Q: The target is a DUF6894 domain-containing protein from Alphaproteobacteria: MNRFYFHIVDGQFVRDEEGQEFPGLEEAKAEAIAAARSIMREAIWAGRLPLNEGIQITDGNGTVLMTVPFRDAITIEE
The starting antibody Fv is: VH: QVQLVQSGAEVKKPGASVKVSCKAFGYNITSYNIHWVRQAPGQGLEWVGWINRFYGAPRYAQKFQGRVTMTRDTSISTAYMELSRLRSDDTAVYYCARARSIYWYDIGSWGQGTMVTVSS VL: DIQMTQSPSSVSASVGDRVTIACQASQYKENYVNWYQQRPGKAPQLLIYKNYIRRSGVPSRFSGSGSGTDFTLTINSLQPEDFATYYCQQDFYPPFTFGGGTKLEIK

Predicted complex (target, then binder):
């Protein structure tokens, strides 16, 4: 189990102070996708869809492991 | 190190309004959703509403719609809940509470509570 | 609105006992259920979120389980500090309703 931090990147940096433990980066990526969908759900209630934002996954030292763009967390059907 | 410090106890008459403050320490108040939850004496927890960190869009439980206003002043790191047209069954401890995470809705940090007593 | 029915409303138990508290959602599609502990005179504290996940610092004797509309909190080997009131909460769609609470009392 390792602790991962899920920061929002949207032109400014919103830090995740608590983090959450996962077995590895694959599970942390799944959480980041779920987090992105949760944020987009809130934004839709306000009439917005912030597709240019993302979740930055770091370790406890602040090393960037991956960034998950919001648009990659959903499929847009037209 | 997150701390939420609420204003002191209030005694009000029916028909009045109350505004409870909640000062945040140890984080940026604009980064997290802020919930308000009340608890009448000897009773369970009741969700009143929240102010959404994203665009500051408050949502209220239906029973409070039209009587409650939730705001924040980011310059002093303070959230507010104002409840109008008070009645005796509004007597409760009112908690402000911060979400645990910036993207989930579970509540991770709670203020100490503010007792609001409504009596004639 | 989603109603959360919590049972029992109270339970008496001894240090070392195992206690299970149930919570049922009136409707469920994709609800997450959270569990809170409230000690007398104190604000509530988060124990379990997303049905199963213990918050950092919560002892392993607390566990959450369930799916669909039926959820449980289990406390193994009760300690003196565990005598408190416990609340479930759904957090899928506002209002984020709580169960009625379960008061856990020392026998």
């Amino acid at each position: 189990m390792n602790r991962f931090y899920f920061h929002i990147v949207d032109g400014q940096f919103v830090r995740d102070e608590e983090g959450q433990e996962f077995p590895g980066l694959e599970e942390a990526k799944a959480e980041a996708i779920a987090a992105a969908r949760s944020i987009m759900r809130e934004a839709i209630w306000a009439g917005r869809l912030p597709l240019n934002e993302g979740i930055q996954i770091t370790d406890g030292n602040g090393t960037v492991l991956m960034t998950v763009p919001f648009r990659d967390a959903i499929t847009i059907e037209e | 190190q997150v701390q939420l410090v609420q204003s002191g106890a209030e005694v009000k008459k029916p028909g009045a309004s109350v505004k409870v403050s909640c000062k945040a320490f140890g984080y940026n108040i604009t980064s997290y959703n802020i919930h308000w939850v009340r608890q009448a004496p000897g009773q369970g927890l009741e969700w009143v509403g929240w102010i959404n960190r994203f665009y500051g869009a408050p949502r209220y439980a239906q029973k409070f719609q039209g009587r409650v206003t939730m705001t924040r002043d980011t310059s002093i790191s303070t959230a507010y809940m104002e409840l109008s047209r008070l009645r005796s069954d509004d007597t409760a401890v009112y908690y402000c509470a911060r979400a645990r995470s910036i993207y989930w809705y579970d509540i991770g940090s709670w203020g100490q509570g503010t007792m609001v007593t409504v009596s004639s | 609105d989603i109603q959360m029915t919590q049972s029992p409303s109270s339970v008496s138990a001894s240090v070392g006992d195992r206690v299970t508290i149930a919570c049922q959602a009136s409707q469920y599609k994709e609800n997450y259920v959270n569990w809170y502990q409230q000690r007398p005179g104190k604000a509530p504290q988060l124990l379990i979120y997303k049905n199963y996940i213990r918050r950092s610092g919560v002892p392993s004797r607390f566990s959450g389980s369930g799916s669909g509309t039926d959820f449980t909190l289990t406390i193994n080997s009760l300690q003196p500090e565990d005598f408190a009131t416990y609340y479930c909460q759904q957090d899928f769609y506002p209002p984020f309703t709580f169960g009625g609470g379960t008061k856990l009392e020392i026998k």
What is the site like?

A: It combines nonpolar F6, I8, V14 and A35 with charged E18, E31, R41 and E42. VH CDR-H3 covers the nonpolar patch, flanked by other loops. All structures and binding outcomes here are computed predictions, not measurements. Numbering is sequential along each chain; residues without VH or VL belong to the target.

Q: What does VH F54->V/VL F92->Y do to complex formation?

A: It is predicted to leave it about the same. VH F54 only grazes the target, so valine has little contact to lose. VL Y92 gives up packing and a backbone hydrogen bond with R41, without apparent cost. The starting design stays.

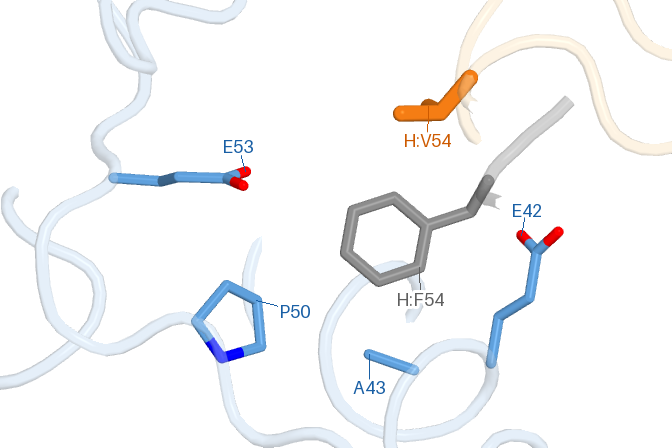
VH F54->V near E42, A43 and E53, with the old side chain gray, the new orange and target residues blue. Each close-up shows one of several predicted models, with close polar atoms joined by dashes; the text follows the consensus of the predictions, so the two can differ.

Q: Would I regret ordering VH N52->H/VH W104->Y/VL F92->A/VL Y93->E?

A: Not really; predicted binding is about level, though nothing carries forward. VH H52 trades a hydrogen bond to E42 for packing. VH Y104 still bonds to E31 but leaves A34 and S38, while the VL swaps release R41 and W45.

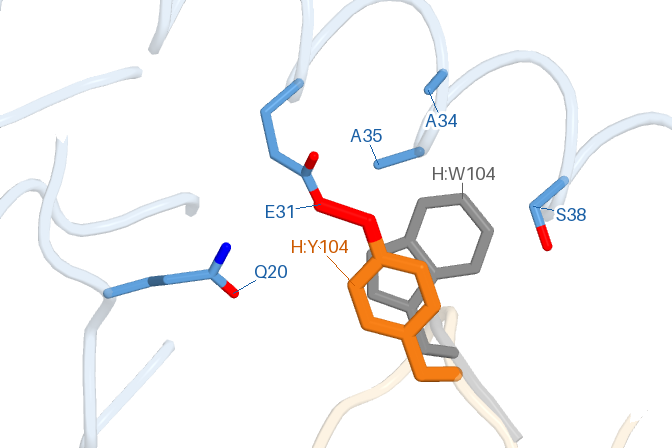
VH W104->Y beside E31, A34 and S38.

Q: What is the net effect of VH Y105->F?

A: A predicted gain in binding, making this the best design so far. Removing the hydroxyl ends a hydrogen bond to E42 but preserves ring packing. Salt bridges appear from VH R53 to D10 and VH R100 to E18. Perhaps the hydroxyl's bond does not repay the cost of shedding water.

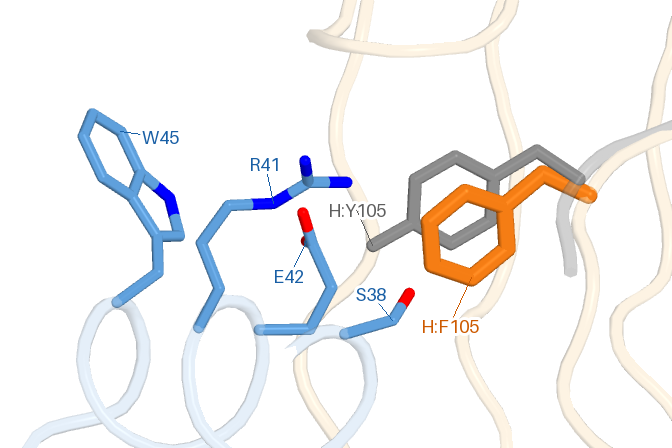
VH Y105->F beside S38, R41 and E42.

Q: Would VH I34->M/VH Y55->R bind better or worse than that?

A: Neither; it is expected to bind similarly and is set aside. VH position 34 makes no lasting target contact either way. In CDR-H2, VH R55 merely brushes R48, whereas tyrosine rests against E42, A43 and A46. New packing by VH F54 may compensate.

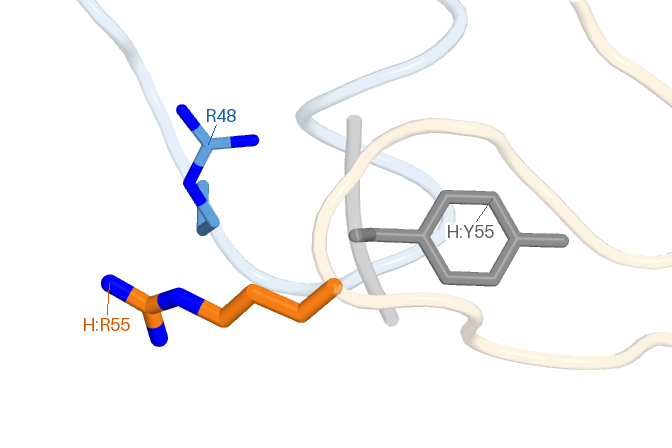
VH Y55->R near R48, with the old binder overlaid on the new pose.

Q: How does VH W50->Y/VH Y55->T/VH W104->H/VL D91->W affect complex formation?

A: It is predicted to be disfavoured, so the swaps are dropped. VH H104 loses tryptophan's hydrogen bond to E31 and its packing along the helix. VH Y50 loosens from E42, VH T55 moves to R48, and VL position 91 still hardly reaches R41. Lost helix coverage is plausible as a cause, but is not isolated.

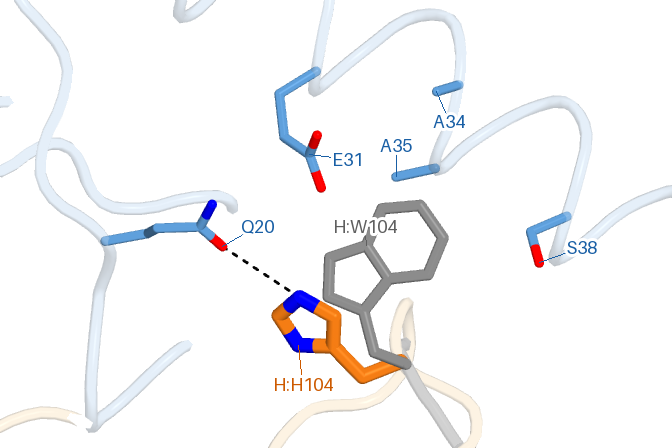
VH W104->H beside E31, A34, A35 and S38.

Q: Is VH R100->T an order I'd regret?

A: Probably; modelled binding worsens, so arginine stays. Threonine still touches E18 from CDR-H3 but cannot form the salt bridge, and bridges to D10 and E42 also disappear. A short, neutral side chain may be a poor partner for this glutamate.

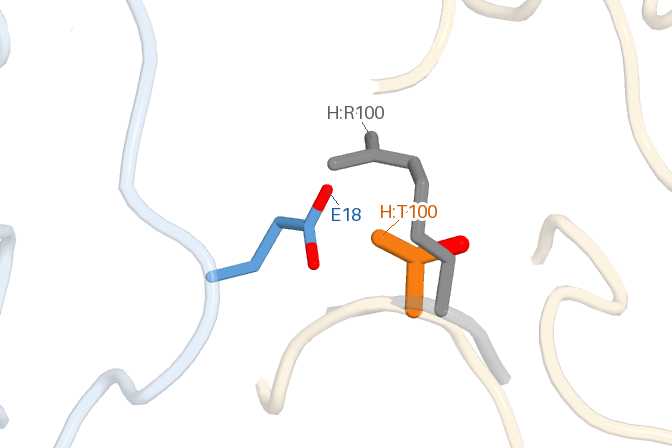
VH R100->T beside E18.

Q: What is the net result of VH W50->K/VH Y103->W?

A: A predicted loss in binding, and neither is kept. VH K50 replaces packing against E42 with a salt bridge, while VH R59 loses its own bridge there. VH W103 retains F6, A35 and I39 and adds hydrogen bonds to E31 and S38. These contacts do not clearly explain the loss.

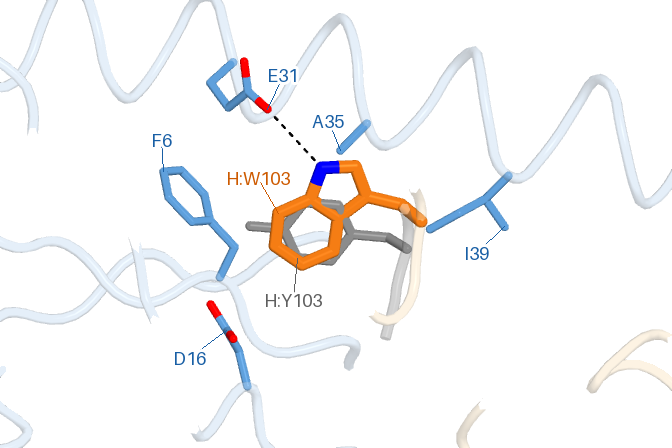
VH Y103->W among F6, E31, A35 and I39.

Q: Is binding better or worse with VH S31->L/VH Y32->H/VL I53->L/VL D91->P?

A: About the same in the prediction, so none is adopted. Both new CDR-H1 residues lean on V14, while the VL positions make little contact before or after. The pose shifts and VH I102 loses V14, so the changes may cancel.

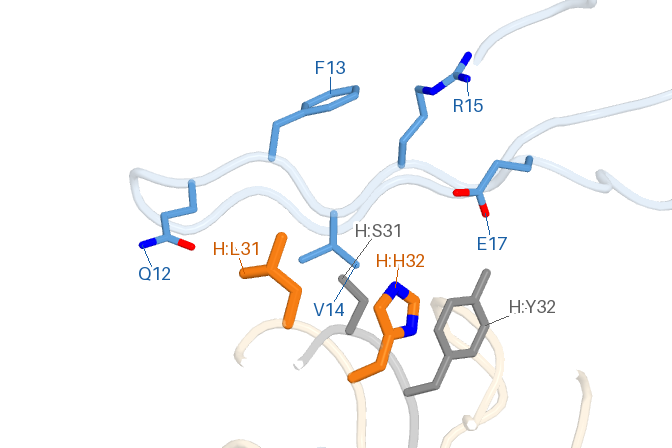
VH S31->L/VH Y32->H near Q12, V14 and R15.

Q: What happens to complex formation with VH S101->D/VH W104->Y/VH F105->Q/VL Y93->E?

A: It is predicted to be disfavoured, and the design is discarded. In a shifted pose, VH Y104 loses A34 and A35, and VH Q105 exchanges packing on E42 for a hydrogen bond. Neither new carboxylate finds a firm partner. Reduced packing or added negative charge near an acidic target could be responsible.

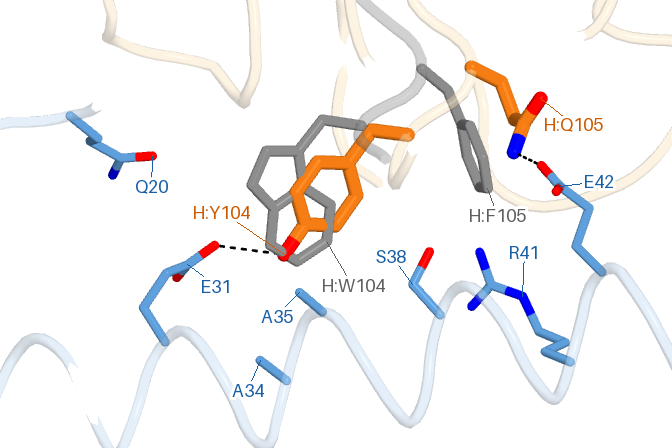
VH W104->Y/VH F105->Q along E31, S38 and E42.

Q: Would ordering VH R53->T be a mistake?

A: Not really; computed binding is essentially unchanged. Threonine loses the salt bridge to D10 and makes no stable replacement contact, suggesting that this CDR-H2 bridge is dispensable. With no gain, arginine remains.

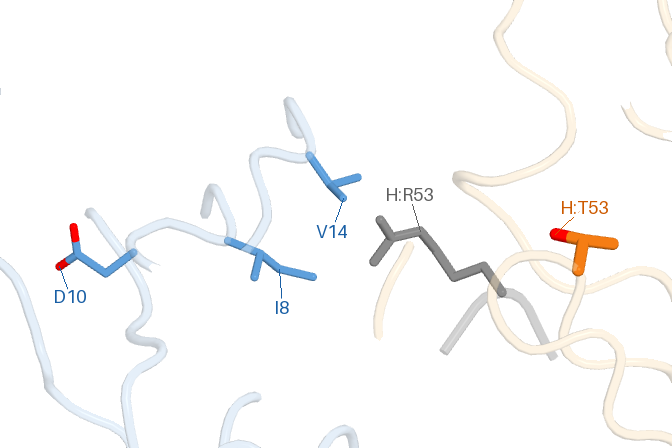
VH R53->T near I8, D10 and V14.

Q: What is the net effect of VH Y55->D/VL F92->E?

A: No net effect is predicted, so both are left behind. VL E92 keeps the backbone hydrogen bond to R41 and adds a salt bridge, but VH D55 surrenders tyrosine's helix packing. One may offset the other.

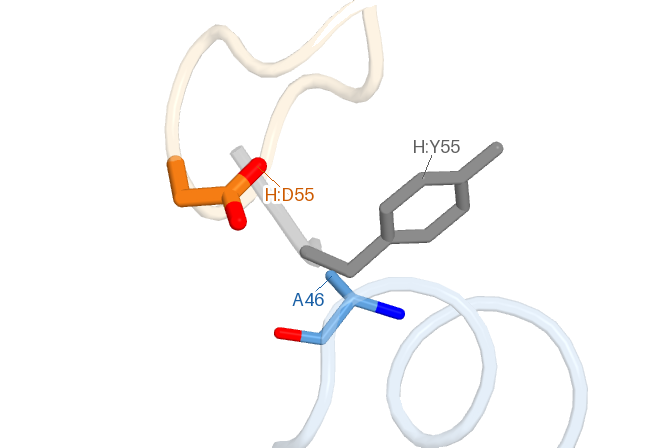
VH Y55->D near A46, with the old binder overlaid on the new pose.

Q: Would VH Y55->V alone bind better or worse?

A: Neither, by prediction, and tyrosine stays. Valine holds on to A46 while letting go of E42 and A43, so the large ring appears unnecessary here.

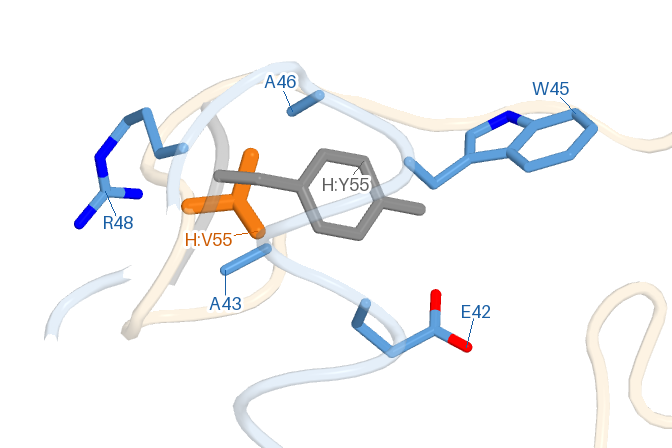
VH Y55->V beside E42, A43 and A46.

Q: How does complex formation respond to VH R53->Q/VH R59->K/VL R55->N/VL F92->S?

A: It is predicted to be disfavoured, so none is retained. VH Q53 loses the D10 bridge, and VH K59, though still positive, loses the E42 bridge and W45 packing. VL N55 drops a faint E18 contact, and VL S92 loses the backbone bond to R41. VH R100 also leaves E18. The losses may add up.

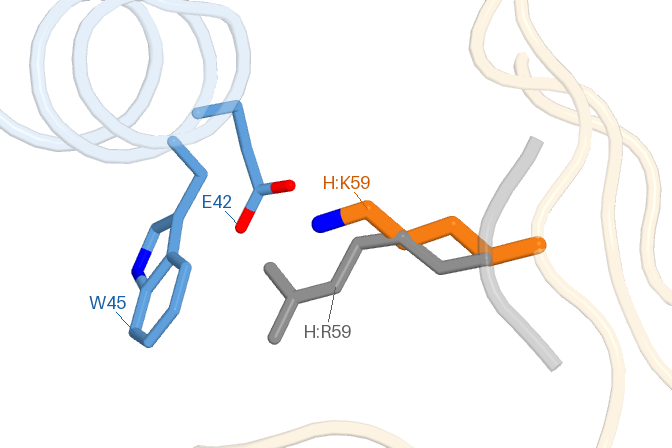
VH R59->K beside E42 and W45.

Q: Would I regret VH I102->V/VL I53->N?

A: No, predicted binding improves, and both join VH F105 in the best design so far. VH V102 keeps I8, V14 and D16 and adds R15; VL position 53 skims Q20 before and after. VH Y103 gains a hydrogen bond to Q20, while VH W104 loses E31. Smaller valine may let the loop settle closer, but neither swap is tested alone.

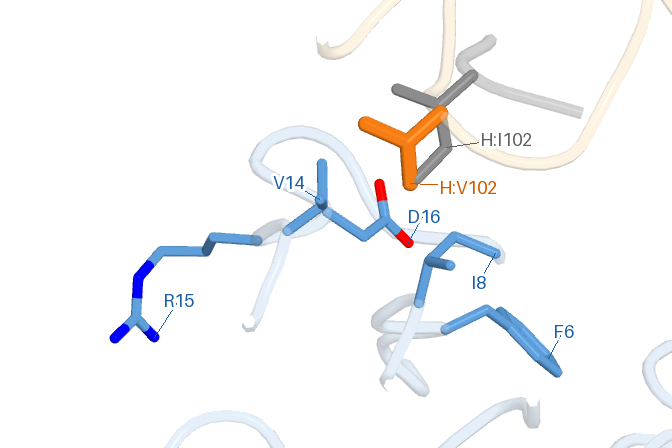
VH I102->V among I8, V14, R15 and D16.

Q: From there, what is the net effect of VH R100->H/VH Y103->L/VL Y49->W/VL S56->F?

A: A predicted gain, and all are kept. VH L103 gives up D16 and the Q20 hydrogen bond, retains F6 and A35, and reaches I8 and I55, nonpolar surroundings that plausibly suit leucine. VH H100 lies against E18 without the salt bridge, and VL F56 adds packing there that serine lacks. Framework VL W49 covers Q20 as tyrosine does. The credit belongs to the group.

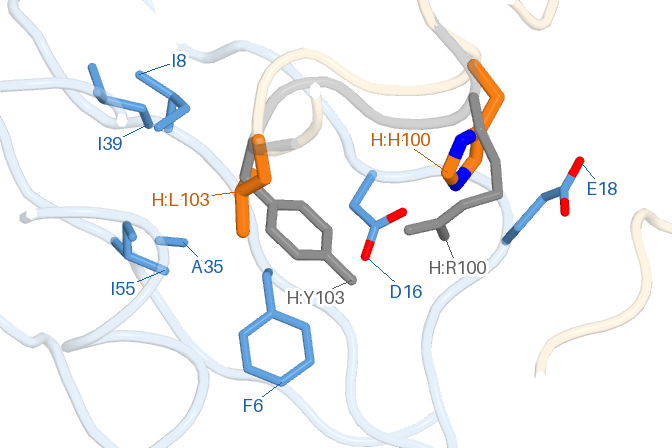
VH Y103->L/VH R100->H with F6, I8, E18, A35 and I55.

Q: Which design is best overall?

A: The one carrying VH R100->H/VH I102->V/VH Y103->L/VH Y105->F/VL Y49->W/VL I53->N/VL S56->F: VH: QVQLVQSGAEVKKPGASVKVSCKAFGYNITSYNIHWVRQAPGQGLEWVGWINRFYGAPRYAQKFQGRVTMTRDTSISTAYMELSRLRSDDTAVYYCARAHSVLWFDIGSWGQGTMVTVSS VL: DIQMTQSPSSVSASVGDRVTIACQASQYKENYVNWYQQRPGKAPQLLIWKNYNRRFGVPSRFSGSGSGTDFTLTINSLQPEDFATYYCQQDFYPPFTFGGGTKLEIK
It is predicted to bind far better than the start, with moderate confidence in the modelled interface.

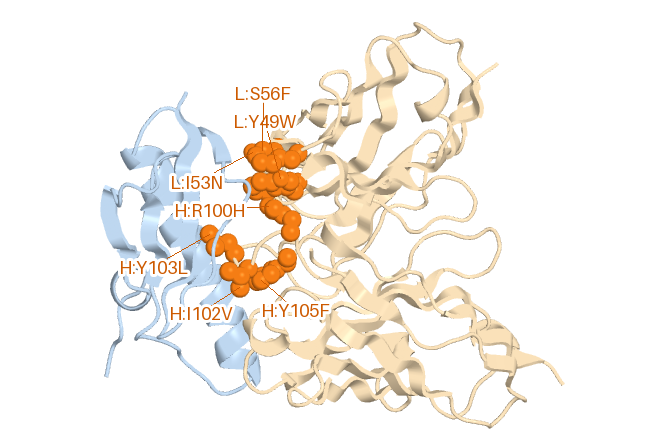
The whole final complex, with the target pale blue, the binder pale orange and side chains differing from the start as orange spheres.

Q: What does this target want from a binder?

A: The predictions favour a nonpolar CDR-H3: compact aliphatic side chains at VH 102 and 103 against F6, I8, V14 and I55, tryptophan at VH 104 over E31 and A35, and phenylalanine at VH 105 against S38 and E42. Only that phenylalanine is an improvement shown in isolation.

Around this core, the favoured design pairs VH R59 with E42, VL K50 with E31 and VL R55 with E18, and sets rings against E18 and Q20. VH 53 and 55 tolerate change.

The predictions argue against threonine at VH 100 and, less directly, histidine at VH 104, glutamine at VH 105, or removing several arginines together. Extra hydrogen bonds or salt bridges do not reliably improve predicted binding.